# A nanobody against an actinomycete CBM2 protein, variant by variant

A tryptophan on a surface strand, flanked in sequence by serines, offers a binder a broad, flat ring to lie against. It belongs to our target, a CBM2 domain-containing protein from Actinomycetes. All structures and changes in binding described here come from computer prediction, not from experiment.

Target sequence: MSYAVVGQWNGGFQADVRVTAGSAPIRGWTVRWTYANGQTVAQSWSATITSSGSSVTATNVAYNGSLGAGASTTFGLIGSWTGSNTAPTPTCTATT

Starting nanobody: EVQLVESGGGLVQPGRSLTLSCAASGFISSDNPAGWYRQAPGKQRELVAAIFRKYTDYADSVKGRFTISRDNAKNSIYLQMNSLRPEDTALYYCAILVVEKYGGLPFGPKTYWGQGTQVTVSS

This is the structural model for those sequences.
């Protein structure tokens, strides 16, 4: 599970998030993180993203929720930032 | 698919001004990062100006002389170039980052580029 800022410009950034199944296959995933610097999500792909304040929830879409053991999928976003853009530490829960 | 058409280039004397335009064929908004790049012969393409929402940024060599702007109603971005210098001579490209869709579902980002418009600054 990783969150990486792959591009950043004044006021905006692109981040990629990698979801990796553990030793057991999964049938769906939910990723959550909290932005520390007031960042917001402007656009996204390959996940359904909802926000409540600084808390972000990303859920799989129809084509990328099932992962074999050790397999990965990636979703991404364009976000907004001012001042600082500290990468958060995401957590993941799965449906098995 | 987005197509970008630049216009407004030409041959001008030092100290003069030009306005470049970039018209997009698809819908774009302030949530699409966009910019102007330039490439002089024998050099790598470089960012000149960028715009995202209310935020702008400029290469140090053009700060105070160039201004990027966007008109969402015309689906266009612009570069106002004042006090032009011979070192501004280059092929100028417009670029826009768009989240591509397949079957109505967002798939991933892609940068679209125009064909470029030539700016030549010489006596």
């Amino acid at each position: 599970m990783s969150y990486a800022v792959v591009g950043q410009w004044n006021g905006g950034f692109q981040a990629d998030v990698r979801v990796t199944a553990g030793s057991a296959p999964i049938r769906g995933w939910t990723v959550r993180w909290t932005y520390a610097n007031g960042q917001t999500v402007a656009q996204s792909w390959s996940a359904t993203i909802t926000s409540s304040g600084s808390s972000v929830t990303a859920t799989n879409v129809a084509y990328n929720g099932s992962l074999g053991a050790g397999a990965s999928t990636t979703f991404g976003l364009i976000g907004s930032w001012t001042g600082s853009n500290t990468a958060p530490t995401p957590t993941c829960t799965a449906t098995t | 698919e987005v197509q970008l058409v630049e216009s407004g280039g030409g041959l001008v004397q030092p100290g003069r001004s030009l306005t470049l335009s970039c018209a997009a064929s698809g819908f774009i908004s302030s949530d699409n990062p966009a910019g102007w790049y330039r490439q002089a012969p024998g050099k790598q393409r470089e960012l000149v100006a960028a715009i995202f929402r209310k935020y702008t940024d400029y290469a140090d060599s053009v700060k105070g002389r160039f201004t990027i702007s966007r008109d969402n109603a015309k689906n266009s971005i612009y570069l106002q170039m004042n006090s032009l210098r011979p070192e501004d001579t280059a092929l100028y490209y417009c670029a826009i980052l768009v989240v591509e869709k397949y079957g109505g579902l967002p798939f991933g980002p892609k940068t679209y580029w125009g064909q470029g418009t030539q700016v030549t600054v010489s006596s």

Numbering runs sequentially along each chain and follows no antibody scheme. That tryptophan is target W45, which the nanobody's CDR3 loop meets along with nearby Y63. CDR1 reaches target W9 and Q43, while CDR2 covers the target's turn from W9 to G12. Substitutions are always in the binder, and the starting design is the first running best.

## 1. P106R/F107Y

In CDR3, P106 rests on target W45 and shares a backbone hydrogen bond with S46, while binder F107 only grazes both.

The modelled interface improves, and both substitutions are carried forward. R106 keeps the proline's contacts and adds hydrogen bonds to the backbone and side chain of target S44, while Y107 meets target Y63. Arginine plausibly suits this spot because its long stem can cover a ring while its tip donates hydrogen bonds, though either substitution could contribute.

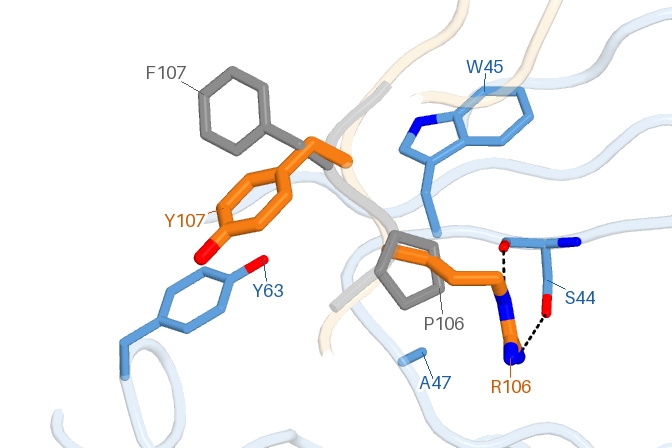
P106R/F107Y, with old side chains in gray, new ones in orange, and target S44, W45, A47 and Y63 in blue. In every panel, a dashed line is a polar contact in that particular model; a bond that most other predictions lack is treated as absent in the text.

## 2. D31E/F52T

D31 in CDR1 touches target A42 and Q43, hydrogen bonding to the latter through its backbone. F52 in CDR2 lies against target W9, G11, G12 and I78.

This variant ranks far worse and is dropped. The nanobody cannot be placed reliably, so its new contacts are unknown. Threonine is probably too small to replace a ring over the flat glycine patch, but D31E may also matter.

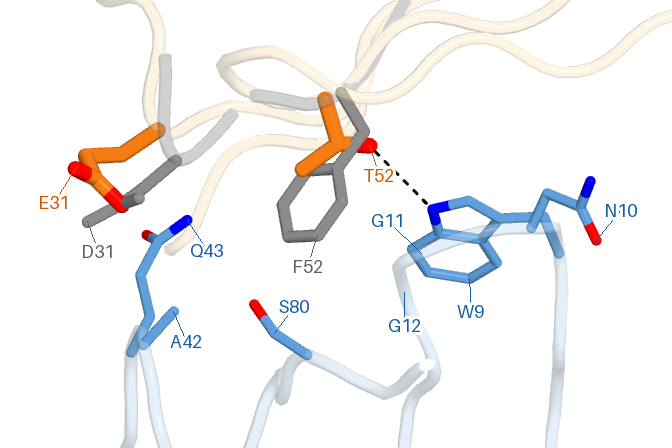
D31E/F52T with target W9, G11, G12, A42 and Q43.

## 3. P33L

P33 in CDR1 sits against target W9. Leucine here is predicted to stabilize the complex and joins the running best. L33 touches the same tryptophan, and elsewhere binder P109 gains contact with target Q14. The longer, more flexible hydrocarbon may fit the ring more closely. Because the substitution comes alone, the gain can be assigned to it.

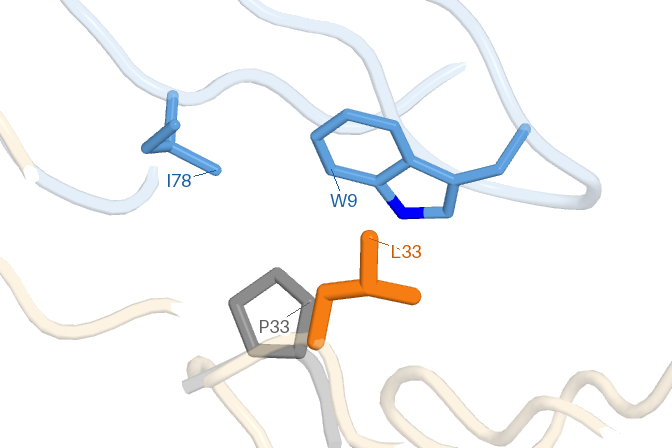
P33L beside target W9 and I78.

## 4. F52Y/V99S

F52, on the target's W9 and glycine patch, gains a hydroxyl. V99, which lies against target Q43 and W45 from CDR3, becomes serine.

The modelled interface deteriorates sharply, and neither is kept. Y52 hydrogen bonds to target S80 but leaves I78, S99 scarcely reaches the valine's partners, and binder D31 loses its packing against target Q43. A new hydrogen bond apparently does not repay the lost nonpolar contact.

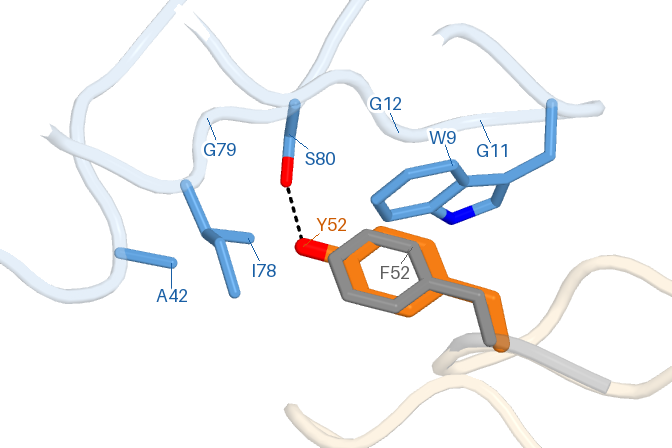
F52Y among target W9, G11, G12, I78 and S80.

## 5. F52D/Y107L

Aspartate replaces the F52 ring next to target W9 and I78. Leucine replaces Y107, which in the running best only brushes target W45 and Y63.

The pair ranks far worse and is discarded. No trustworthy binding geometry emerges. A likely cause is the cost of stripping water from a charged carboxylate to set it on a nonpolar patch.

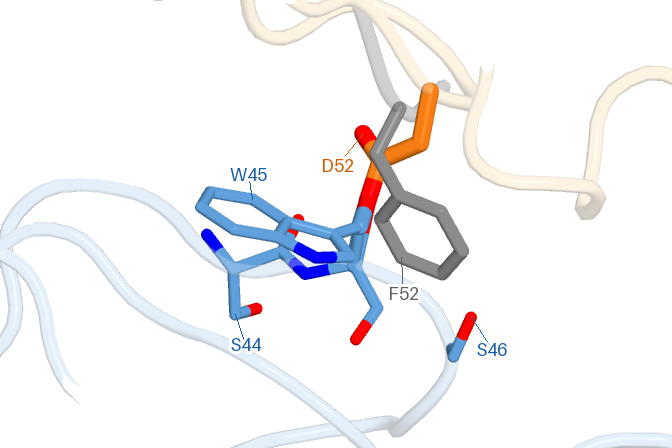
F52D, with the earlier binder superimposed on the variant's pose, and target S44, W45 and S46.

## 6. Y107P

Y107, at the fringe of target W45 and Y63, now changes alone. The ranking is essentially unchanged, so tyrosine stays. P107 makes only glancing contact, and binder L105, R106 and P109 lose their packing against target Y63, W45 and Q14, respectively. The position seems tolerant, although the contacts do not explain why those losses cost so little.

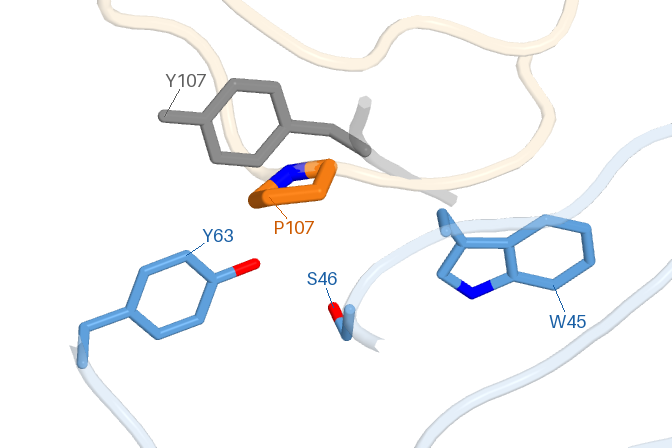
Y107P near target W45, S46 and Y63.

## 7. V99I/R106Y

V99 touches target Q43 and W45. R106 lies along target W45 and hydrogen bonds to the backbones of S44 and S46.

Together the substitutions are predicted to destabilize the complex, and the running best stands. I99 additionally reaches target I78. Y106 retains the contacts with target W45 and S46 but loses the bond to S44. That loss may outweigh the added packing, though isoleucine's effect cannot be separated.

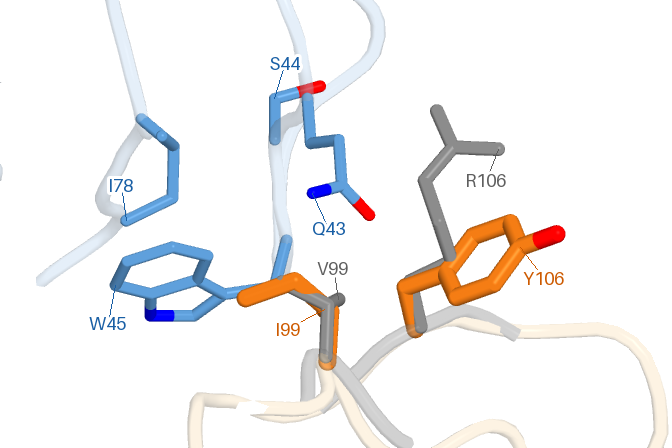
V99I/R106Y with target Q43, S44, W45 and I78.

## 8. D31F/G108V

D31 contacts target A42 and Q43, whereas G108 in CDR3 hardly meets target W45. The variant ranks far worse and is set aside. Its placement is too uncertain for contacts to be read. A bulky ring may suit the polar Q43 poorly, or branched valine may restrict the CDR3 backbone.

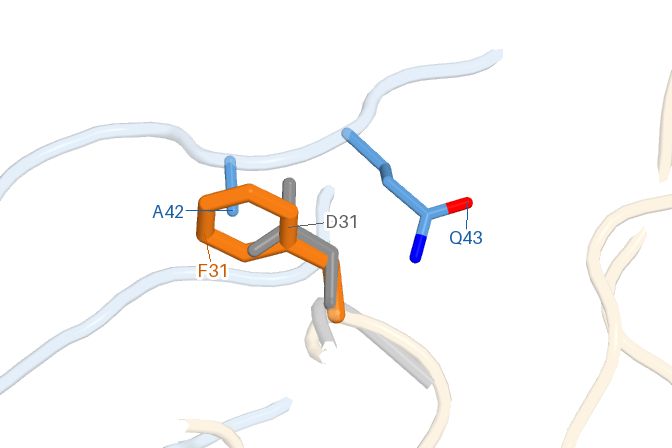
D31F beside target A42 and Q43.

## 9. G108I/P109D

G108 skims target W45, and its neighbor P109 rests against target Q14 and W45. Replacing both makes the modelled interface deteriorate severely, so neither is retained. With no dependable pose, we can only infer a cause: aspartate removes proline's rigidity and nonpolar surface, while isoleucine may strain the loop.

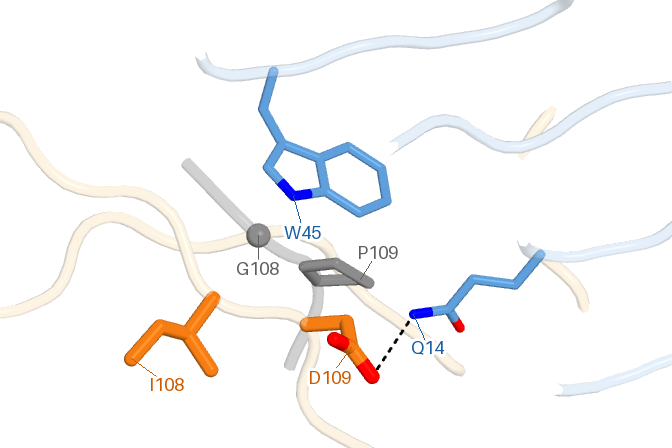
G108I/P109D with target Q14 and W45.

## 10. Y107F

Y107, lightly touching target W45 and Y63, reverts to the starting phenylalanine. The variant ranks about the same, and the running best keeps tyrosine. F107 is just as peripheral. The hydroxyl thus appears dispensable, which suggests that P106R supplies most of the gain in variant 1.

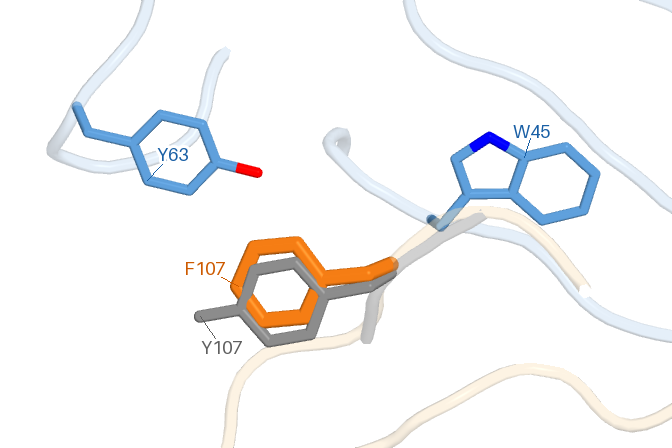
Y107F near target W45 and Y63.

## 11. L33F/R106Y

Aromatic rings replace L33, which lies on target W9, and R106, which engages target S44, W45 and S46.

The result ranks worse and is not kept. F33 still meets target W9, and Y106 again lacks the hydrogen bond to target S44. Seeing the same loss here and in variant 7 strengthens the case for arginine, although neither variant isolates it.

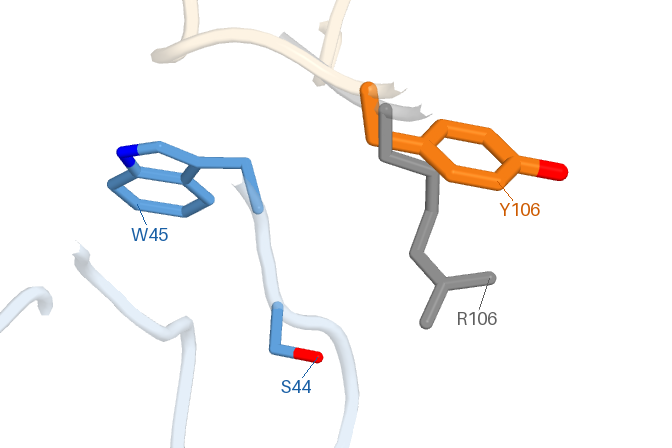
R106Y beside target S44 and W45.

## 12. N32L/G108R

N32 in CDR1 has only marginal contact with target Q43, as does G108 with target W45. The pair is predicted to destabilize the complex greatly and is dropped. Both new side chains remain marginal, while binder R106 shifts its packing from target W45 to Y63. A second arginine nearby may disturb R106, but the contacts hardly account for so large an effect.

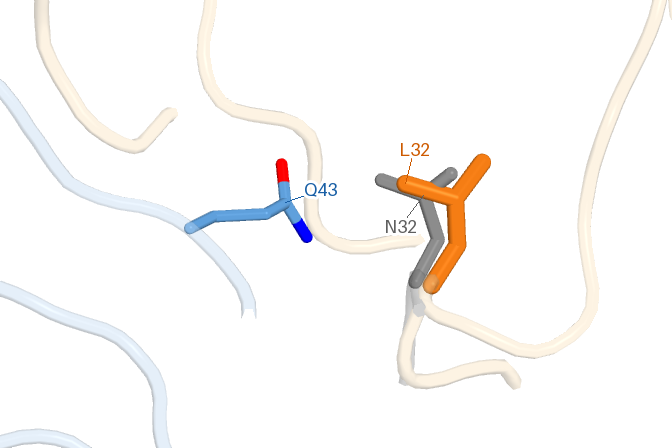
N32L next to target Q43.

## 13. T56Q/P109M

T56 in CDR2 hydrogen bonds through its backbone to target N10, and P109 leans on target Q14 and W45.

The modelled interface deteriorates markedly, leaving the running best in place. Q56 preserves the backbone bond. M109 still touches target W45 but trades Q14 for I78. Since hydrophobic contact survives, proline's shaping of the loop may be what is missing, though T56Q could share responsibility.

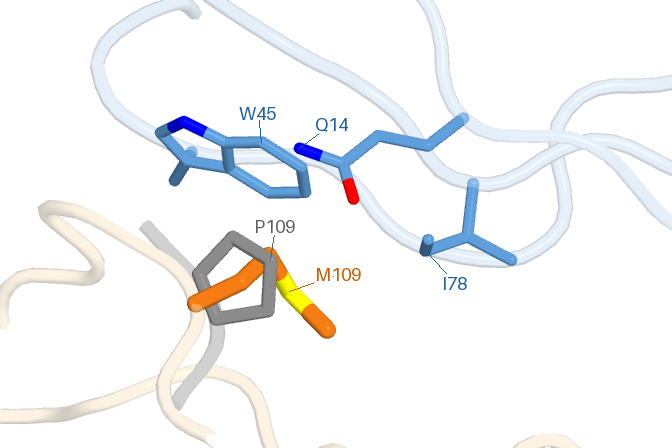
P109M with target Q14, W45 and I78.

## 14. D57Q/G108E

D57 in CDR2 is only just in reach of target N10, and G108 sits at the edge of target W45.

This variant ranks better and becomes the running best. Q57 settles against target N10 and hydrogen bonds to its backbone, while E108 stays peripheral. Binder Y107 regains target Y63, and binder P109 loses target Q14. Glutamine's extra reach and hydrogen-donating amide offer the likeliest explanation, but glutamate may help too. Position 108 evidently need not be glycine.

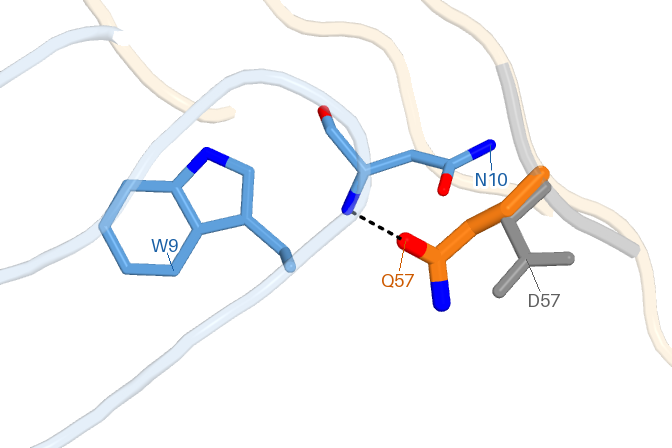
D57Q beside target W9 and N10.

## 15. E108Y/P109Y

Tyrosines replace E108, which grazes target W45, and P109, which sits against it. The variant ranks far worse and is discarded, with no reliable arrangement of the two proteins. Adjacent large rings may crowd the loop, and the result fits the other variants that remove P109.

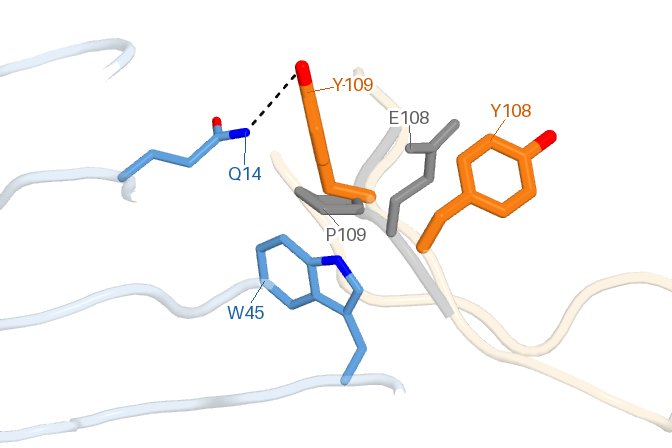
E108Y/P109Y with target Q14 and W45.

## 16. F52Q

F52, covering target W9, G11, G12 and I78, changes alone to glutamine. The modelled interface deteriorates steeply, so phenylalanine stays. The prediction gives no credible docking. This isolates the importance of position 52: even an uncharged polar side chain seems unable to stand in for the flat, nonpolar ring.

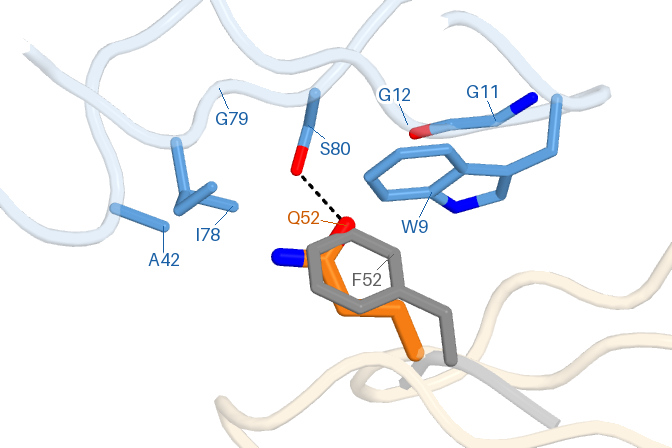
F52Q among target W9, G11, G12 and I78.

## The overall best design

Variant 14, carrying P33L/D57Q/P106R/F107Y/G108E, is the overall best. It ranks far better than the start, and its interface is predicted with confidence.

Final sequence: EVQLVESGGGLVQPGRSLTLSCAASGFISSDNLAGWYRQAPGKQRELVAAIFRKYTQYADSVKGRFTISRDNAKNSIYLQMNSLRPEDTALYYCAILVVEKYGGLRYEPKTYWGQGTQVTVSS

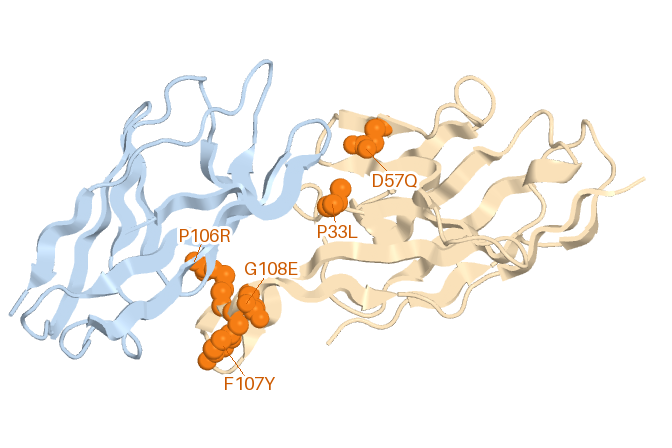
The whole final complex, with the target in pale blue, the binder in pale orange and side chains that differ from the start as orange spheres.

## What this target wants from a binder

The predictions favor nonpolar cover on both target tryptophans, bordered by hydrogen bonds. Around target W9, that means phenylalanine at binder position 52 and leucine at 33. Around target W45, they favor valine at binder position 99, proline at 109 and arginine at 106, which also reaches target S44. Glutamine at binder position 57 appears to suit target N10, while the backbones of binder D31 and T56 hold target Q43 and N10. Apart from positions 33 and 52, these preferences rest on paired substitutions and are less certain.

Binder position 107 is tolerant, and 108 accepts glutamate, at least alongside Q57. The predictions argue against polar groups at 52, tyrosine at 106 and replacing P109, and against buying a new hydrogen bond at the price of established nonpolar packing.